A site that mixes greasy side chains with acids and bases poses an awkward problem: a binder has to cover the nonpolar parts without stranding the charges. This one lay on a putative PLATZ family transcription repressor from Medicago truncatula, and the binder was an antibody Fv. All structures and effects were computed, not measured by experiment.

Target: MMCVPWLVNLLAITSFFATCEAHPNKSRNERNKFCLDCNENPLCESCIESRHKDHLVIQIRRSSYNEVVKTTEIYKHVDLLGIQTYVINSSSVVYLNKRAHAQSKRFDLEKIGHSRDSFCKRCDIYLMDSTYFCSLACKVNLWSQSHFFLYNISMILGLDFVQKNFT

Starting heavy and light chains: VH: QVQLVQSGAEVKKPGASVKVSCKASGYDISDYPLGWFRQAPGQGLEWIGDIYLLVRVRNYNEIFKGKATMTADTSTNTAYMELSSLRSEDTAVYYCSRDLPFGVTEYWGQGTLVTVSS VL: DIQMTQRPDSLSASVGDRVTMSCKSSQSLYLPGSGYNYLTWYQQKPGQPPKLLIYWDSYRASGVPDRFSGSGSGTDFTFTISSLQPEDIATYYCQNTYSIPTTFGQGTKVEIK

Numbering is sequential along each chain, and binder residues are labelled heavy or light. Initially, heavy CDR-H2 surrounded target Tyr75, CDR-H3 lay along target Lys76 to Asp79, and the light chain reached target Trp6, Asp37 and Leu56. Each trial was compared with the reference, the best design up to then.

The first trial, heavy Pro101 to Leu with light Leu31 to Tyr, seemed to hurt predicted binding badly. The proline had rested against target Val78 and Asp79, and the leucine against target Leu36 and Asp37. With both enlarged, no reliable complex emerged, and either could have been responsible.

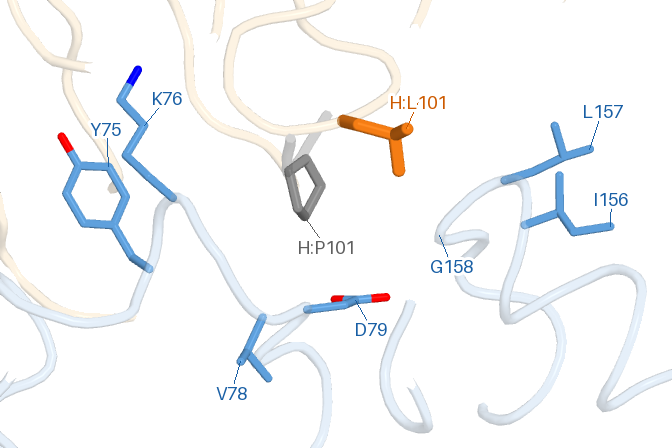
Heavy Pro101 to Leu, laid onto the earlier pose near target Val78 and Asp79, with the old side chain gray, the new one orange and target residues blue. In every panel, a dashed line is a polar contact in that particular model; the text follows the consensus of the predictions, so the two can differ.

Checked in silico, light Ser99 to Lys looked like an upgrade. In CDR-L3, the serine had only grazed target Leu56. Lysine packed against it and hydrogen-bonded to the backbone of target Asp54, plausibly because it offers a long hydrocarbon stem and a donor at the tip. This became the reference.

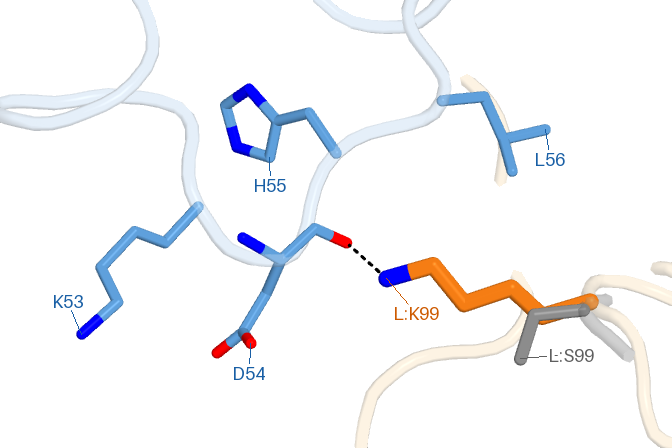
Light Ser99 to Lys beside target Asp54 and Leu56.

Bearing heavy Val55 to Gln, the binder was predicted to bind far less strongly. Valine had nestled among target Thr71, Leu80 and Thr85, its backbone hydrogen-bonding to target Thr71 and Ser92. The variant found no convincing placement, perhaps because a polar amide is costly to bury there.

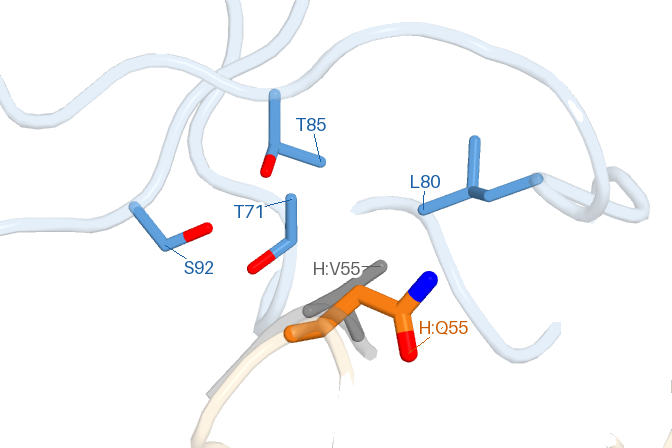
Heavy Val55 to Gln among target Thr71, Leu80, Thr85 and Ser92.

With heavy Val55 to Leu and light Lys99 to Gly, expected affinity fell sharply. Again the binding geometry was uncertain. Leucine kept position 55 nonpolar but changed its branching, while glycine removed the side chain that had reached target Asp54 and Leu56. The effects could not be separated.

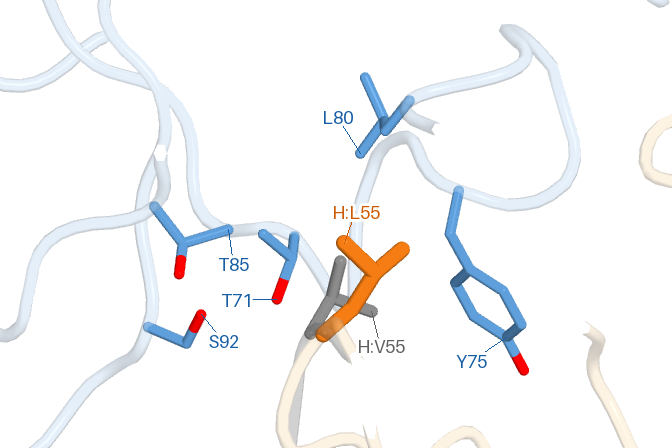
Heavy Val55 to Leu near target Thr71, Leu80 and Thr85.

When heavy Pro101 to Thr and light Gln27 to Arg were introduced, modelled binding weakened. Arginine kept glutamine's hydrogen bond to the target Asp54 backbone and added a salt bridge to target Asp37. But the binder shifted, threonine lost proline's hold on target His77 to Asp79, and heavy Phe102 lost its backbone bond to target Lys76. Proline's rigidity may have been shaping that loop.

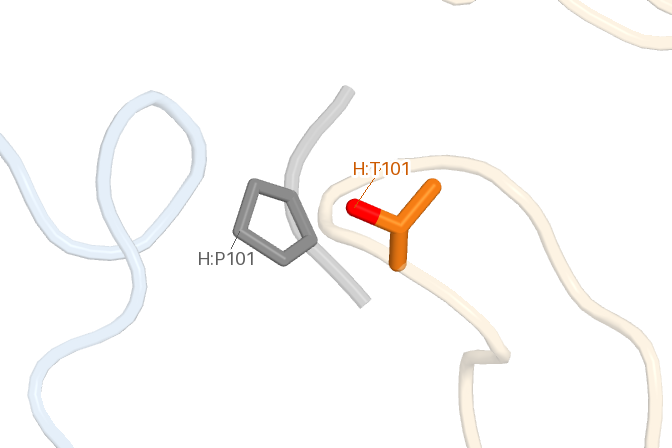
Heavy Pro101 to Thr, with the old binder laid onto the new pose and no target residue near enough to draw.

Light Tyr36 to Glu seemed not to matter for predicted binding. The CDR-L1 ring had leaned on target Ile153, whereas glutamate merely brushed target Met1 and Met2. New heavy-chain packing on target Gly158 and Leu159 may have compensated.

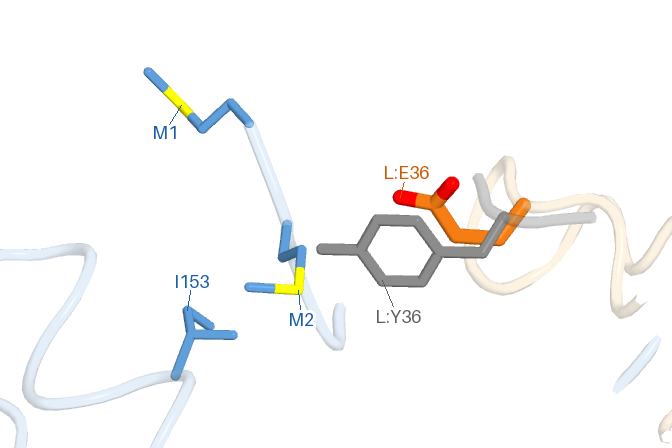
Light Tyr36 to Glu near target Met1, Met2 and Ile153.

Heavy Val55 to Asp with heavy Pro101 to Leu looked like a major downgrade in silico. No dependable complex formed. Aspartate brought a charge to the patch around target Leu80, and leucine displaced the ring that had fitted target His77 to Asp79. Both were plausible culprits.

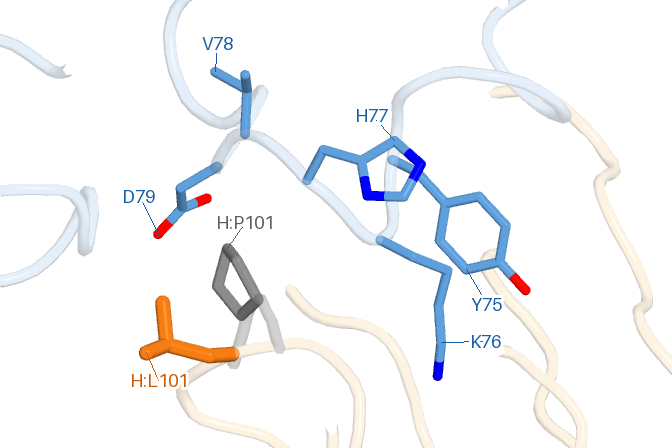
Heavy Pro101 to Leu, laid onto the earlier pose beside target His77, Val78 and Asp79.

Bearing light Gly33 to Ser and light Tyr36 to Phe, the binder was predicted to bind more strongly. Glycine had made a backbone hydrogen bond with target Trp6. Serine instead packed on target Trp6 and Asn39 and bonded to the backbone of target Leu36. Phenylalanine kept target Ile153 and added target Met2, nonpolar partners suited to a ring without a hydroxyl. The pair entered the reference together.

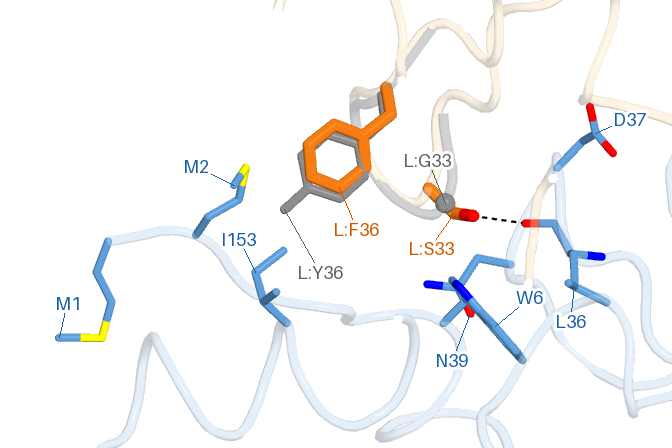
Light Gly33 to Ser and Tyr36 to Phe with target Met2, Trp6, Leu36, Asn39 and Ile153.

With heavy Leu100 to Ile and light Ser33 to Arg, expected affinity dropped steeply. Arginine spread across target Trp6 and Leu36 to Asn39, hydrogen-bonding to target Cys38 and Asn39. Isoleucine, however, gave up leucine's packing on target Leu157 and Phe161, and the heavy chain lost contacts with target Tyr75, Lys76 and Lys164. Either edit might have unsettled it.

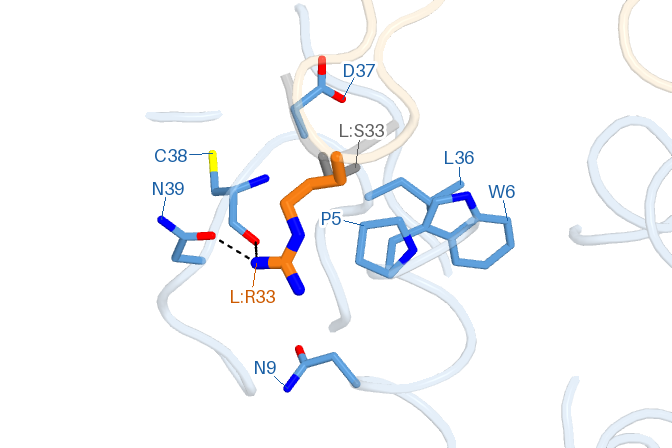
Light Ser33 to Arg beside target Trp6 and Leu36 to Asn39.

When heavy Glu106 to Asp was introduced, predicted binding weakened. At the end of CDR-H3, glutamate had packed on target Phe161 and formed a salt bridge with target Lys164. Aspartate held neither. The charge was unchanged, so the missing methylene probably left it short of reach.

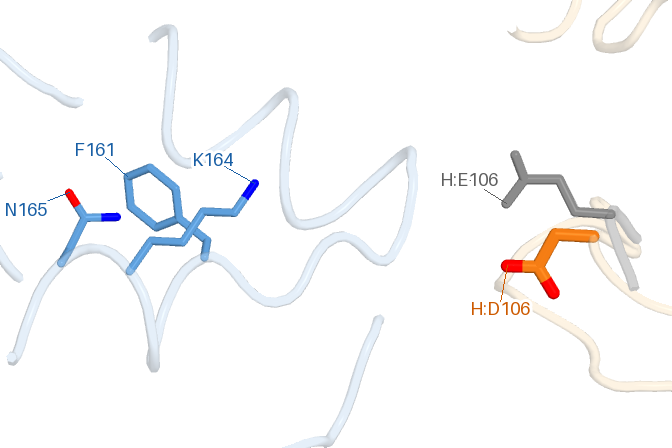
Heavy Glu106 to Asp near target Phe161 and Lys164.

Heavy Val55 to Met with light Ile100 to Asp seemed to help modelled binding. Methionine preserved valine's packing and backbone bonds, so this spot could take a longer, flexible, nonpolar side chain. Aspartate replaced hydrocarbon contact with a salt bridge to target Lys76, which heavy Asp50 also engaged. That pairing was an attractive explanation, though neither edit was tested alone. Both joined the reference.

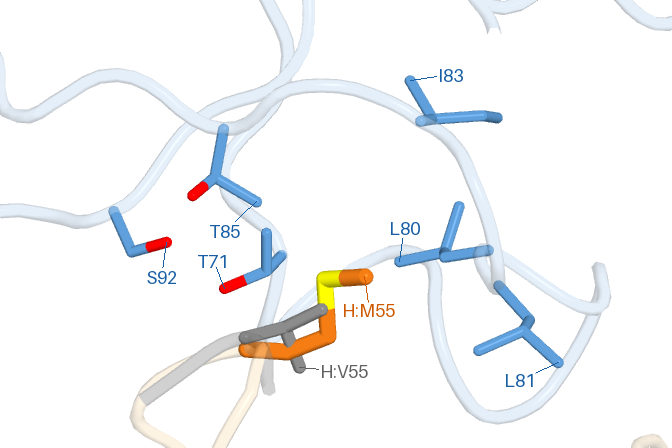
Heavy Val55 to Met among target Thr71, Leu80, Thr85 and Ser92.

Checked in silico, heavy Tyr32 to Arg with light Tyr98 to Asp looked like a downgrade. In CDR-H1, arginine exchanged a glancing contact with target Leu81 for salt bridges to target Asp79 and Asp160. Light Asp98, though, lost tyrosine's hydrogen bond to target Asp37 and most of its contact with target Leu56. An acid may also have been unwelcome near another acid.

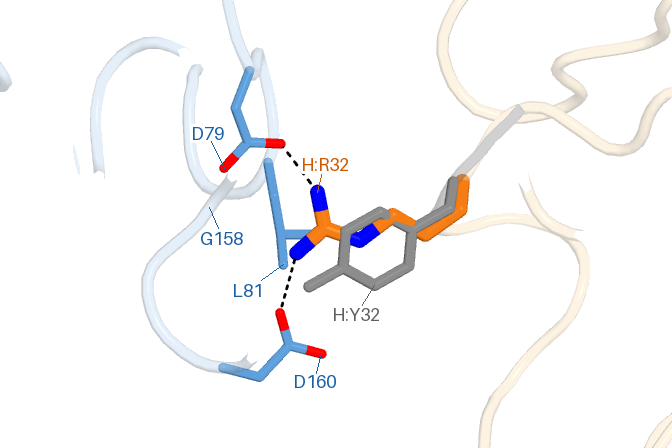
Heavy Tyr32 to Arg near target Asp79, Leu81 and Asp160.

Bearing only light Tyr98 to His, the binder was predicted to bind less strongly. Histidine still packed on target Leu56, but the hydrogen bond to target Asp37 disappeared. That suggested the long reach of tyrosine's hydroxyl mattered, and it fitted the aspartate result too.

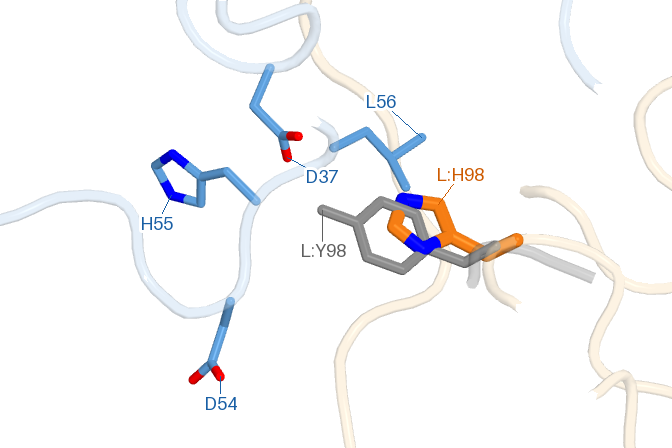
Light Tyr98 to His near target Asp37 and Leu56.

With heavy Val104 to Ile, expected affinity held steady. Valine had made no consistent contact, while the longer isoleucine reached target Phe161. The chemistry was compatible, but this extra packing apparently counted for little.

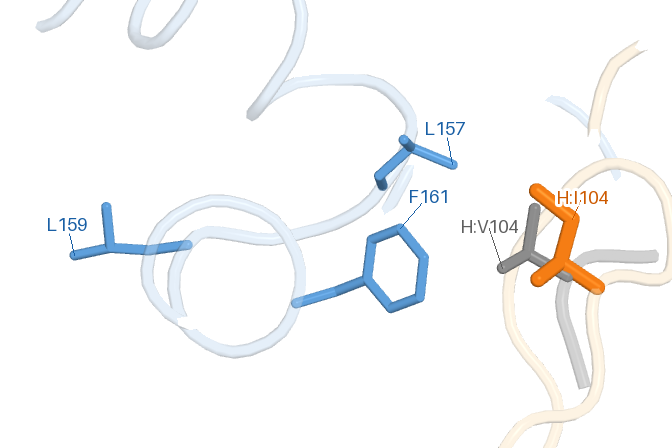
Heavy Val104 to Ile near target Leu157, Leu159 and Phe161.

When light Ser34 to Gly was introduced, modelled binding stayed about the same. Serine had skimmed target Pro5, and glycine was just as loosely placed by target Cys3, Pro5 and Trp6. There was seemingly little to lose.

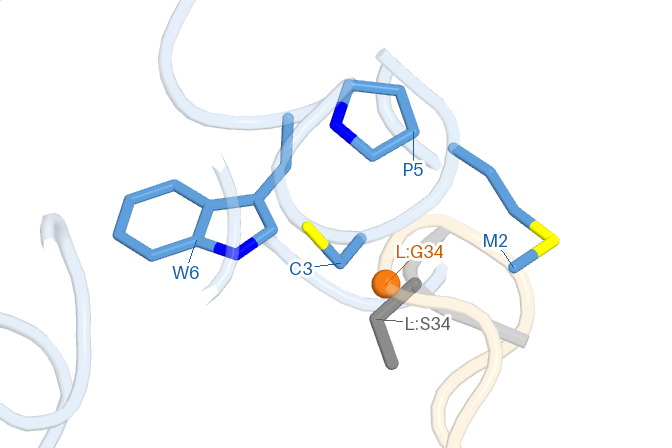
Light Ser34 to Gly near target Cys3, Pro5 and Trp6.

Heavy Tyr32 to Arg with light Ser34 to Asn seemed to make no difference to predicted binding. Arginine again bridged target Asp79 and Asp160, and asparagine, like serine, stayed at the fringe. The salt bridges may have barely repaid the cost of shedding water. This also pointed to light Asp98 as the likelier cause of the earlier loss.

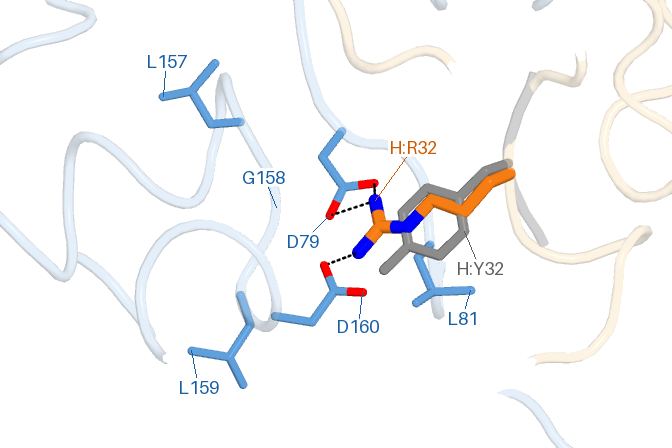
Heavy Tyr32 to Arg with target Asp79, Leu81 and Asp160.

Heavy Val104 to Ile with light Phe36 to Tyr looked like a wash in silico. Isoleucine again met target Phe161. Light Phe36 had no stable partner in this reference, and tyrosine only brushed target Cys3, Phe149 and Ile153. That hinted, without proving it, that light Ser33 had driven the earlier paired gain.

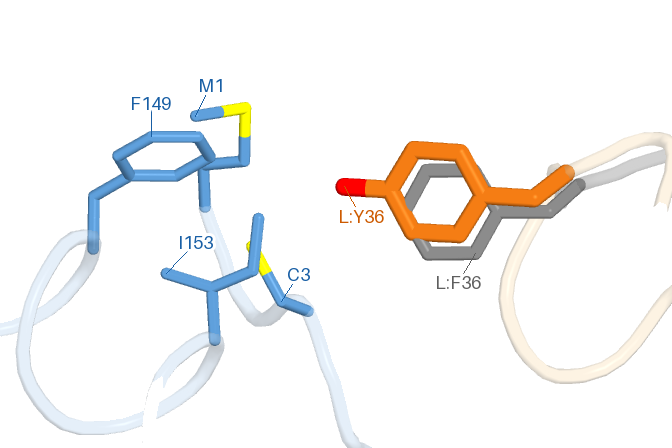
Light Phe36 to Tyr near target Cys3, Phe149 and Ile153.

The best design overall carried heavy Val55 to Met and light Gly33 to Ser, Tyr36 to Phe, Ser99 to Lys and Ile100 to Asp. It was predicted to bind far better than the start, with a confidently modelled interface.

Final heavy and light chains: VH: QVQLVQSGAEVKKPGASVKVSCKASGYDISDYPLGWFRQAPGQGLEWIGDIYLLMRVRNYNEIFKGKATMTADTSTNTAYMELSSLRSEDTAVYYCSRDLPFGVTEYWGQGTLVTVSS VL: DIQMTQRPDSLSASVGDRVTMSCKSSQSLYLPSSGFNYLTWYQQKPGQPPKLLIYWDSYRASGVPDRFSGSGSGTDFTFTISSLQPEDIATYYCQNTYKDPTTFGQGTKVEIK

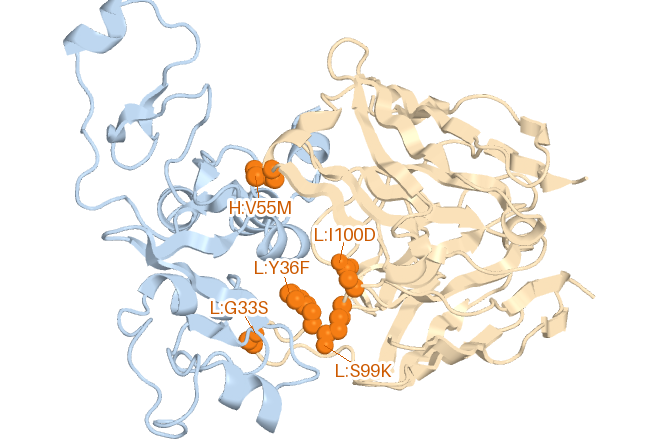
The final complex, with the target pale blue, the binder pale orange and the changed side chains as orange spheres.

The predictions favored a binder centred on target Tyr75 and Lys76. Heavy Pro33, Asp50, Tyr52, Val57 and Asn59 enclosed the tyrosine, while acids at heavy 50 and light 100 met the lysine. The patch around target Leu80 suited valine or methionine at heavy 55, and every design that replaced heavy Pro101 fared worse. On the light chain, the models preferred tyrosine at 98 to reach target Asp37, lysine at 99 for target Asp54 and Leu56, and a small serine at 33 beside target Trp6. Light 34 and 36 and heavy 104 were forgiving.

The predictions argued against polar side chains at heavy 55, against shortening light Tyr98 or heavy Glu106, and against trading established packing for new polar contacts, since an added salt bridge did not guarantee a better design.